Client: The target is a YcfA family protein from Cyanophyceae, with this sequence: MPKKIRELKLMLLKAGFELIPKRGKGSHAIYQYPGTTIRVNLPGKDGSDAKPYSEKQVKQAIQRAKNES

The starting nanobody is: EVQLLESGGGEVQPGGSLRLSCAASGFTSSGYILSWYRQAPGKQREWVSTIFSDGPTYYAESVKGRFTISRDNAKNTLYLQMSSLRAEDTAVYYCAKMYFADDEDDEVESGMYWGQGTLVTVKP

Predicted structure:
């Protein structure tokens, strides 16, 4: 069952990621785990279904953050 | 430009209740997520609760069923109603606001803004 973009945002926030200040069109929702180079780009509206690729990227980033922290 | 000011913290007995408020100035009504975080002495700041601009609310497992996040758009105020408080809830509580563009063609700034914090102490 596909997750919504808001659910992926919550996963990142729960894991300790923070939104990076960014200006501009397009990929403006970049999350970073503080103190690391691990970043996730998660564009899209909160109510939209997330693509499987996006869900995979979020899960992988969270796992990398656990391994590197 | 955006300022967040928490209030409502204080000392309370176990099992007691408090309501925290977060007043926002410079607040815009779209493309944002409001959250509460907390930081106990000597620990990392942890996520507590989030409310999305279209209403859905979410909670950390440790507070689920005891805390309620809400907002009053007319007053530009975020609330956290806390009940059944425990000693482990003692922390400085922060509100946070996250901006996002809701239109892919807009030039908008995104980012995360934090308040100064309000202390909640639950006596042992």
């Amino acid at each position: 069952m596909p997750k919504k973009i808001r659910e992926l945002k919550l996963m990142l926030l729960k894991a300790g990621f923070e939104l990076i200040p960014k200006r501009g069109k397009g990929s403006h929702a970049i999350y970073q785990y503080p103190g690391t180079t691990i970043r996730v780009n998660l564009p899209g509206k909160d109510g939209s279904d997330a693509k499987p690729y996006s869900e995979k990227q979020v899960k992988q980033a969270i796992q990398r953050a656990k391994n590197e922290s | 430009e955006v300022q967040l000011l928490e209030s409502g913290g204080g000392e309370v007995q176990p099992g007691g209740s408090l309501r925290l408020s977060c007043a926002a100035s410079g607040f815009t009504s779209s493309g944002y997520i409001l959250s509460w975080y907390r930081q106990a002495p000597g620990k990392q700041r942890e996520w507590v609760s989030t409310i999305f601009s279209d209403g859905p609310t979410y909670y950390a497992e440790s507070v689920k069923g005891r805390f309620t996040i809400s907002r009053d758009n007319a007053k530009n105020t975020l609330y956290l109603q806390m009940s059944s408080l425990r000693a482990e809830d003692t922390a400085v509580y922060y509100c946070a606001k996250m901006y996002f563009a809701d239109d892919e063609d807009d030039e908008v700034e995104s980012g995360m803004y934090w308040g100064q914090g309000t202390l909640v102490t639950v006596k042992p």

Consultant: All structures and binding effects here are computed, and only experiments could confirm them.

Client: Numbering sequentially along each chain, what does threonine in place of the binder's Tyr58 do?

Consultant: It is predicted to diminish binding. Tyr58, in CDR2, rests against the target's Arg6 and Leu10, whereas this design cannot be placed reliably. Threonine may be too short to cover that surface.

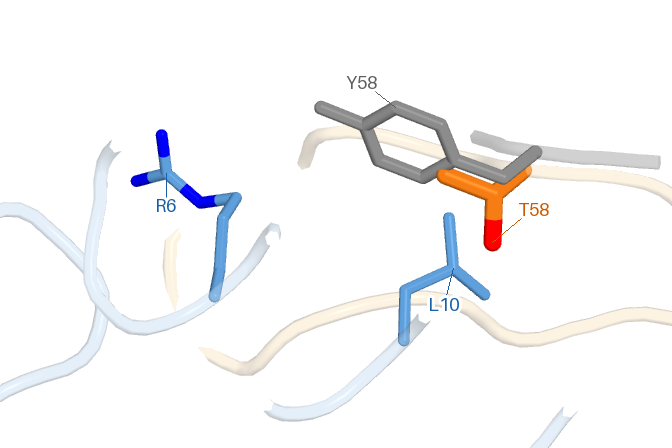
Threonine (orange) in place of Tyr58 (gray), with target Arg6 and Leu10 (blue). Dashes in these pictures mark polar contacts in a single prediction; the text counts only contacts that most of the models share.

Client: And lysine in place of Ser110, in CDR3?

Consultant: Predicted affinity is about unchanged, so the start remains the parent. Both residues hydrogen-bond to the target backbone at Lys22 and His28, and lysine adds a bond to Gly26 without evident benefit. The Lys22 bond joins two backbones, which may explain the tolerance.

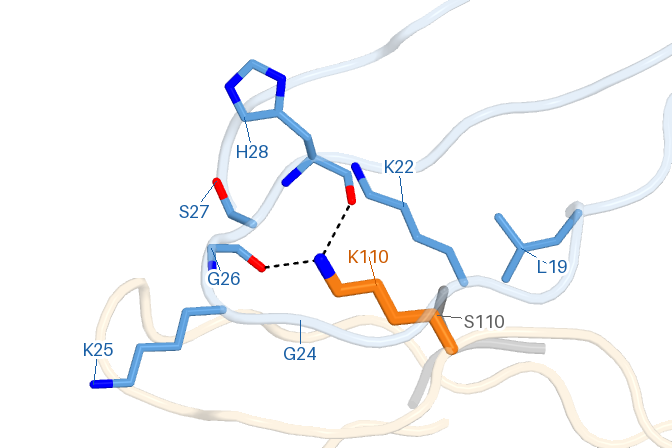
Lysine in place of Ser110, with target residues including Lys22, Gly26 and His28.

Client: What about isoleucine in place of Tyr58, aspartate in place of Glu104 and glycine in place of Met112?

Consultant: The calculation disfavors this design and finds no dependable arrangement for it. In the parent, Tyr58 meets target Arg6 and Leu10, while in CDR3 Glu104 grazes target Lys25 and Gly26, and Met112 lies against target Glu18. No single replacement can be blamed.

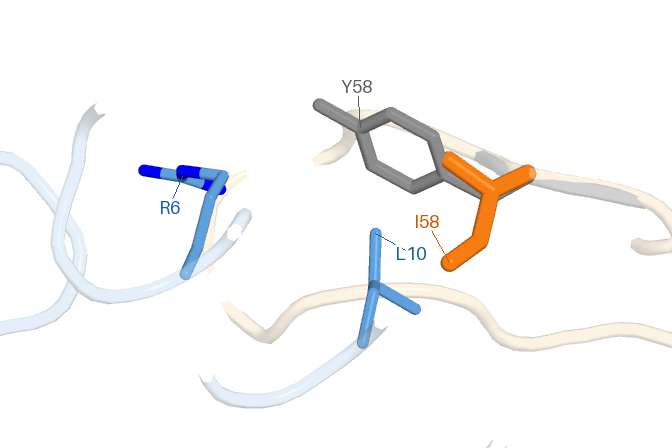
Isoleucine in place of Tyr58, laid onto the parent's pose, with target Arg6 and Leu10.

Client: Suppose CDR3 has tyrosine in place of both Phe100 and Ser110, and serine in place of Gly111?

Consultant: Predicted affinity falls. The parent's Phe100 contacts target Lys9, Leu19, Ala29 and Tyr31, Ser110 bonds to the target backbone, and Gly111 skims target Leu19 and Pro21. The new complex is too uncertain to show what is responsible.

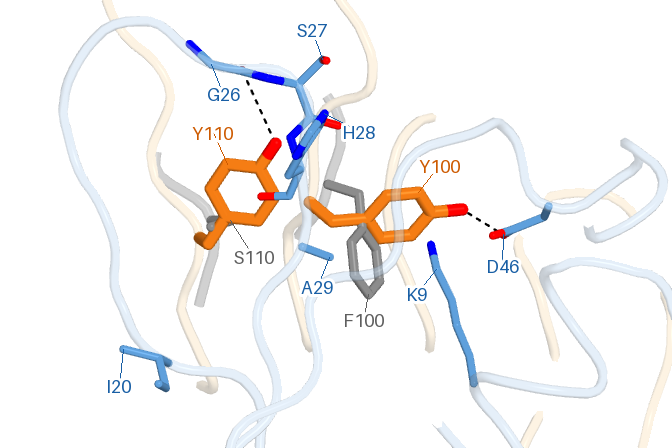
Tyrosines in place of Phe100 and Ser110, with target residues including Lys9, His28 and Asp46.

Client: How does histidine in place of Tyr58 fare?

Consultant: Predicted binding holds level, and the parent stays. Histidine keeps the contact with target Leu10 but drops Arg6. Given the threonine result, a flat ring against Leu10 seems to be what matters.

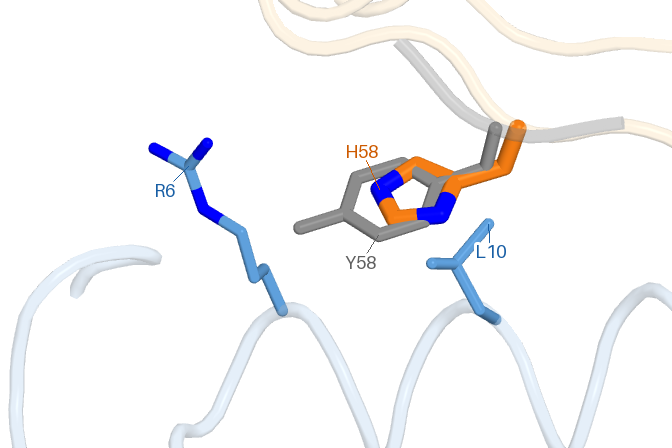
Histidine in place of Tyr58, with target Arg6 and Leu10.

Client: And methionine in place of Phe52, in CDR2?

Consultant: That is disfavored by the calculation. Phe52 nestles against target Arg6, Leu10 and Asp46, and with methionine no clear binding mode emerges. A flexible chain, though hydrophobic, may be a poor substitute for a broad, rigid ring.

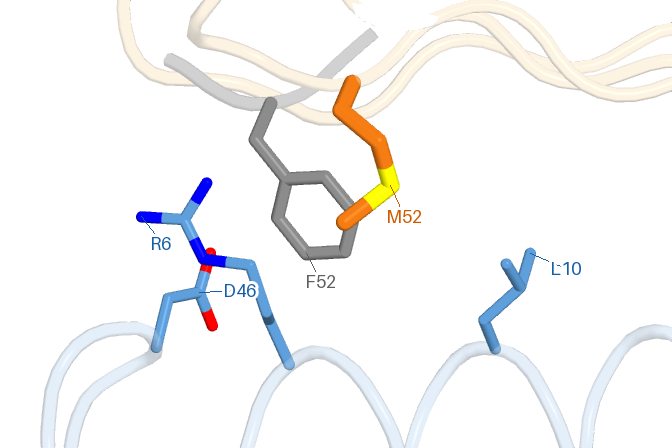
Methionine in place of Phe52, with target Arg6, Leu10 and Asp46.

Client: What about tyrosine in place of Phe100 by itself?

Consultant: It is predicted to boost binding, and this design becomes the parent. The ring trades its contacts with target Lys9, Leu19, Ala29 and Tyr31 for packing and a hydrogen bond with Asp46. A hydroxyl suits a carboxylate, which plausibly outweighs binder Phe52 losing touch with target Leu10. The earlier triple containing this tyrosine probably suffers from its other replacements.

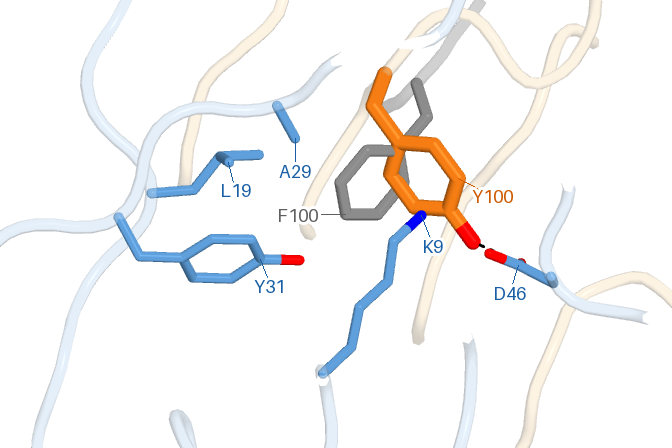
Tyrosine in place of Phe100, with target Lys9, Leu19, Ala29, Tyr31 and Asp46.

Client: What happens with valine in place of Met98 and glutamate in place of both Asp102 and Asp106?

Consultant: Predicted affinity rises, and all three CDR3 replacements carry forward. Val98 keeps methionine's hydrophobic contacts with target Leu13 and Leu19. Glu102 reaches target Gly44 while retaining the Lys45 contact and the bond to Asp46's backbone, still near that residue's like charge. Glu106 brushes the target loop from Gly24 to Gly26, where aspartate has no steady contact.

Elsewhere, binder Phe52 regains target Leu10, Tyr100 meets target Gly44, and Asp54 comes near the similarly charged target Asp46. A closer overall fit may explain the gain, but the credit cannot be divided.

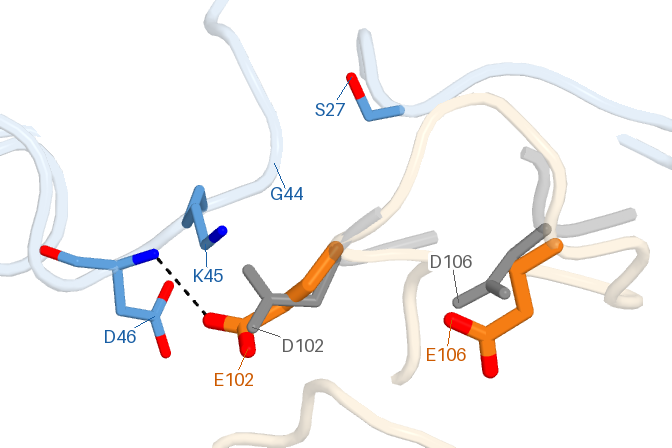
Glutamates in place of Asp102 and Asp106, with target Ser27, Gly44, Lys45 and Asp46.

Client: And valine in place of Tyr99?

Consultant: The calculation favors it, making this design the parent. Either residue at this CDR3 position only grazes target Leu19, so the contacts do not explain the gain.

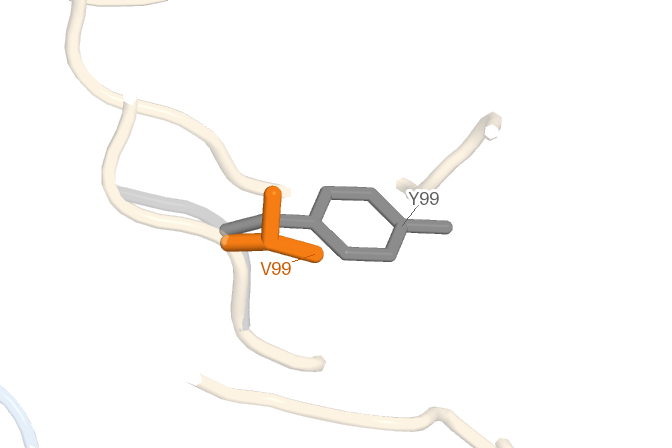
Valine in place of Tyr99, with no target residue close enough to draw.

Client: What does aspartate in place of Glu104 do alone?

Consultant: It makes little difference to predicted affinity and is not kept. Both acids bond backbone to backbone with target Gly26 and hydrogen-bond to Ser27. Aspartate's added bond to the Ser27 backbone brings no apparent advantage.

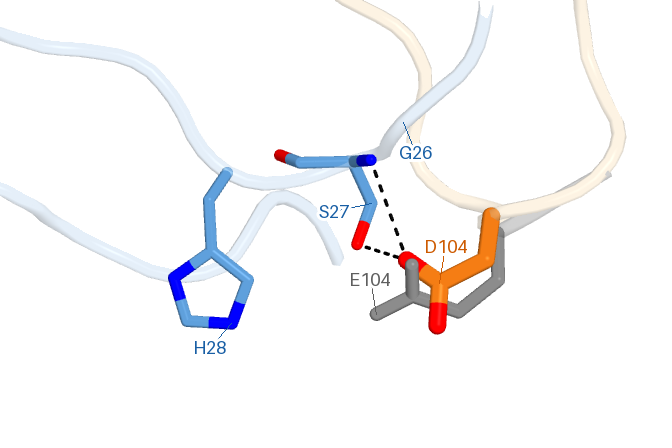
Aspartate in place of Glu104, with target Gly26, Ser27 and His28.

Client: How about proline in place of Asp103, also in CDR3?

Consultant: This is predicted to diminish binding. Both residues lightly touch target Gly26 and Ser27, and proline also skims Lys45. However, binder Tyr100 and Glu102 lose target Gly44, and Glu104 loses its bond to target Ser27. Proline's constrained backbone may pull these neighbors out of position.

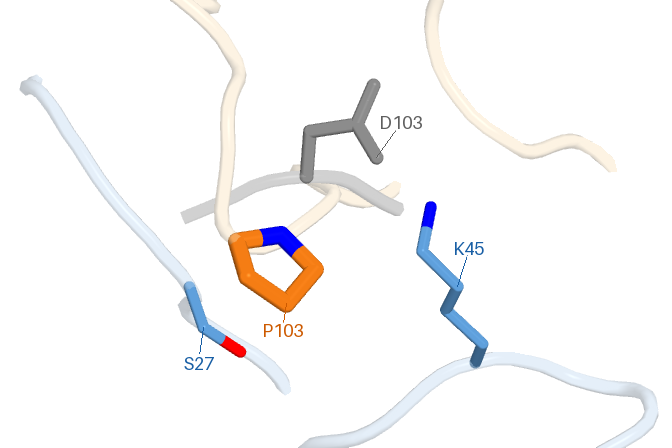
Proline in place of Asp103, with target Ser27 and Lys45.

Client: And phenylalanine in place of Tyr58?

Consultant: The calculation has no real preference, so tyrosine stays. Either ring lies against target Leu10, suggesting that the hydroxyl is dispensable here.

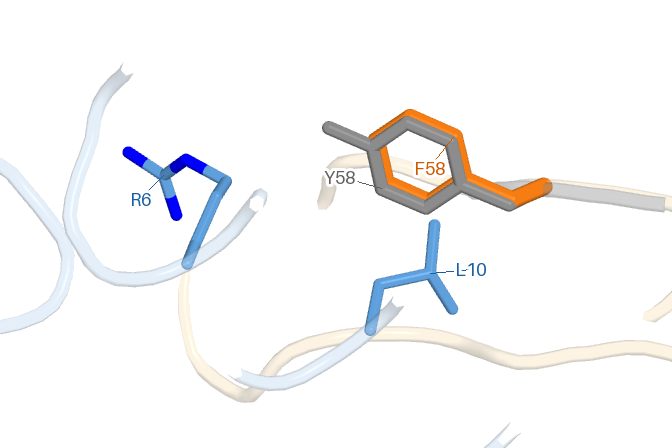
Phenylalanine in place of Tyr58, with target Arg6 and Leu10.

Client: What of aspartate in place of both Val99 and Glu104, with serine in place of Ala101?

Consultant: Predicted affinity falls, though the contacts hardly change. Position 99 still grazes target Leu19, position 101 still skims target Gly26, Ser27 and Gly44, and Asp104 bonds as it does alone. Since Asp104 alone is neutral, suspicion falls on the more polar residues at 99 and 101, without singling out either.

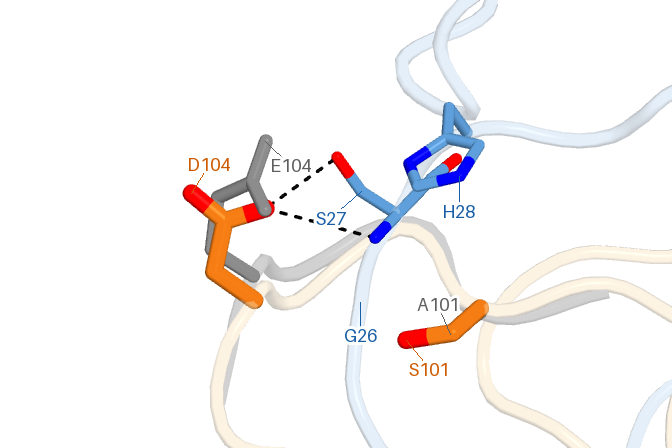
Aspartate in place of Glu104 and serine in place of Ala101, with target Gly26, Ser27 and His28.

Client: And arginine in place of Ala101?

Consultant: The calculation disfavors it. Where alanine makes only glancing contact, arginine hydrogen-bonds to the target backbone at Gly24 and Gly26 and lies along Lys25 and Gly26. But binder Phe52 and Asp54 draw away from target Asp46, and Tyr100 loses a contact it has in the parent with target Lys9. Accommodating the long side chain may cost more packing than its bonds repay.

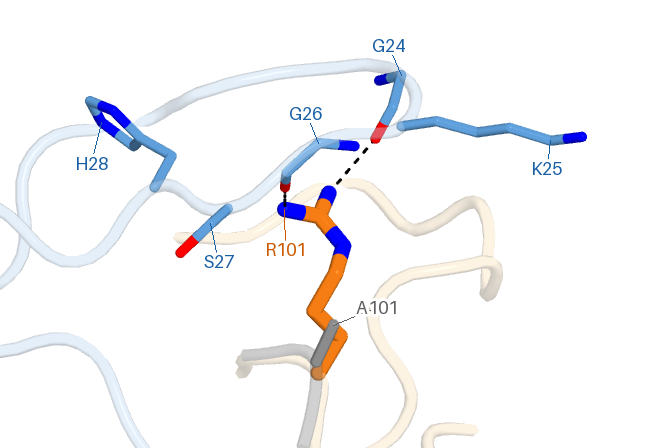
Arginine in place of Ala101, with the target loop from Gly24 to His28.

Client: What does histidine in place of Phe52 do?

Consultant: Predicted affinity falls sharply. Histidine keeps target Arg6 but loses Leu10 and Asp46, and binder Asp54 also leaves Asp46's vicinity. The smaller, polar ring probably covers the leucine poorly from here.

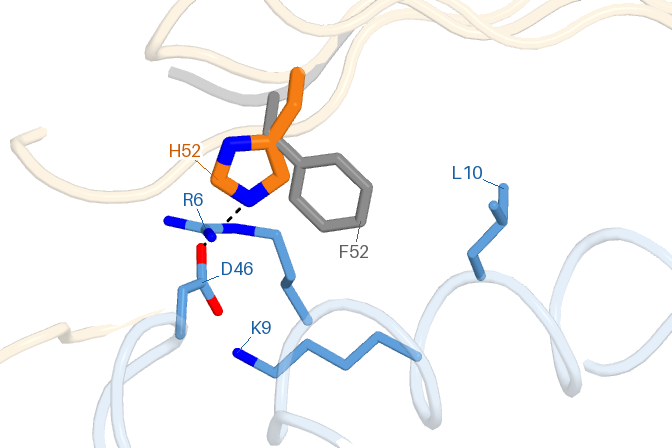
Histidine in place of Phe52, with target Arg6, Lys9, Leu10 and Asp46.

Client: How about isoleucine in place of Phe52, arginine in place of Ser53 and valine in place of Gly111?

Consultant: Together they are predicted to diminish binding greatly, and the nanobody sits differently. Ile52 meets target Lys14 instead of phenylalanine's partners. Arg53 lacks serine's faint contact with target Asp46, and Val111 skims only target Leu19, where glycine also approaches Ile20 and Pro21. With the whole binder shifted, their individual effects are unclear.

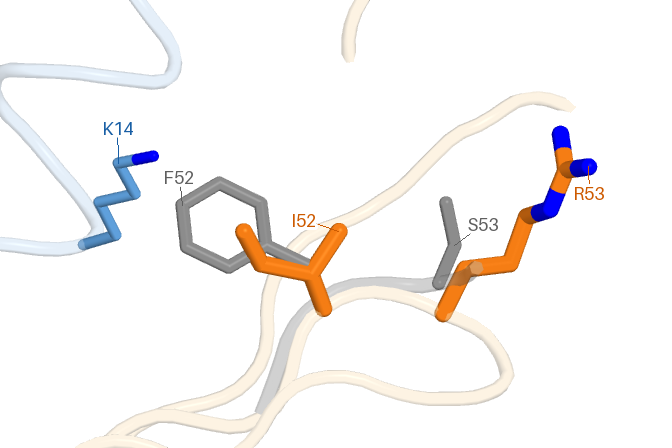
Isoleucine in place of Phe52 and arginine in place of Ser53, with target Lys14 and the parent laid onto this design's pose.

Client: And only isoleucine in place of Phe52?

Consultant: This design is disfavored by the calculation. Isoleucine retains just target Arg6. Binder Glu102 gains packing against target Asp46 as Asp54 moves away from it, but Pro56 loses target Arg6 and Tyr100 loses target Gly44. As with methionine, hydrophobicity alone seems insufficient.

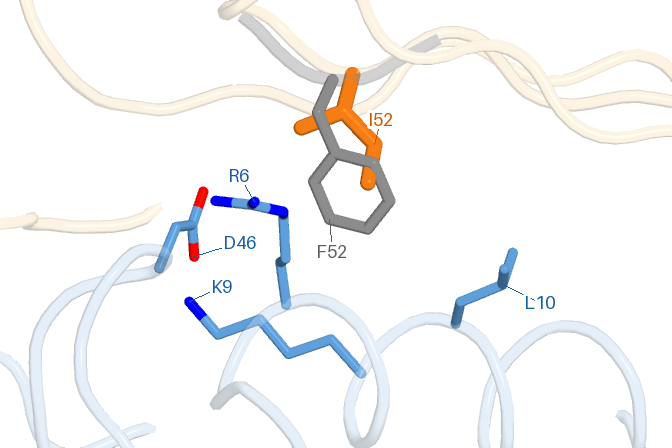
Isoleucine in place of Phe52, with target Arg6, Lys9, Leu10 and Asp46.

Client: What about tryptophan in place of Gly111?

Consultant: It brings a large fall in predicted affinity. Glycine skims target Leu19, Ile20 and Pro21, whereas tryptophan presses against Pro21. Binder Val108 and Ser110 each lose a hydrogen bond to the target backbone, at Gly24 and Lys22 respectively. The bulky ring probably wedges the two loops apart.

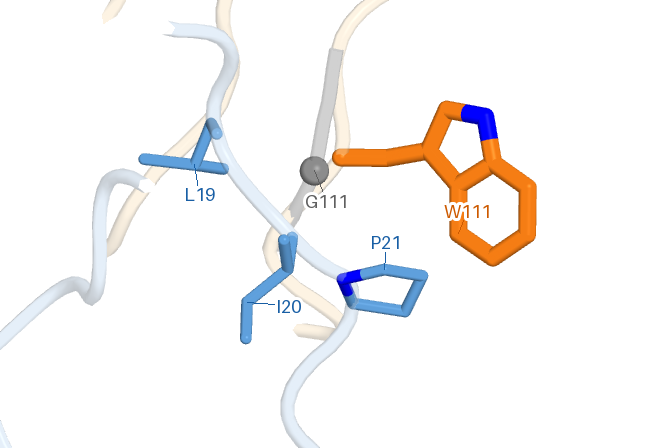
Tryptophan in place of Gly111, with target Leu19, Ile20 and Pro21.

Client: Which design is best overall?

Consultant: The one carrying Val98, Val99, Tyr100, Glu102 and Glu106. The calculation strongly favors it over the start, with moderate confidence in its interface. Its sequence is: EVQLLESGGGEVQPGGSLRLSCAASGFTSSGYILSWYRQAPGKQREWVSTIFSDGPTYYAESVKGRFTISRDNAKNTLYLQMSSLRAEDTAVYYCAKVVYAEDEDEEVESGMYWGQGTLVTVKP

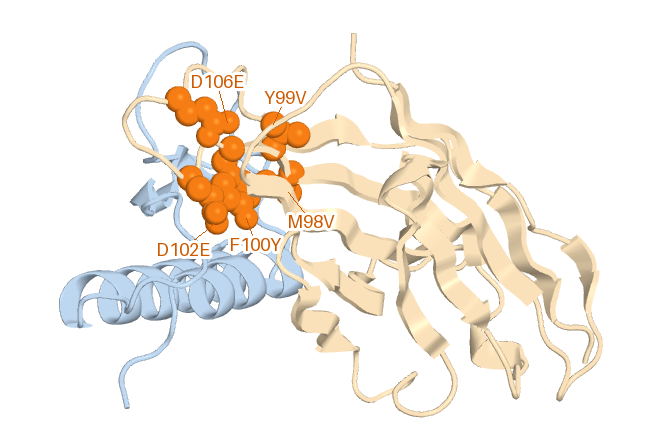
The whole final complex, with the target pale blue, the binder pale orange and side chains that differ from the start as orange spheres.

Client: So what does this target want from a binder?

Consultant: The predictions favor rings against the target helix bearing Arg6 and Leu10: phenylalanine at binder position 52, and tyrosine, phenylalanine or histidine at 58. In CDR3 they favor tyrosine at 100, bonding to target Asp46, and valine at 99, for reasons the contacts leave open. Val98, against target Leu13 and Leu19, is supported only as a set with Glu102 and Glu106.

The modelled interface also uses hydrogen bonds from binder positions 104, 108 and 110 to the backbone of the target loop from Lys22 to Gly26, with either acid serving at 104. Binder Asp54 and Glu109 form salt bridges with target Arg6 and Arg23 respectively, though no replacement tests them.

The predictions argue against methionine, isoleucine or histidine at 52, threonine at 58 and proline at 103. They favor keeping Ala101 and Gly111 small, since bulky residues there gain local contacts while others are lost.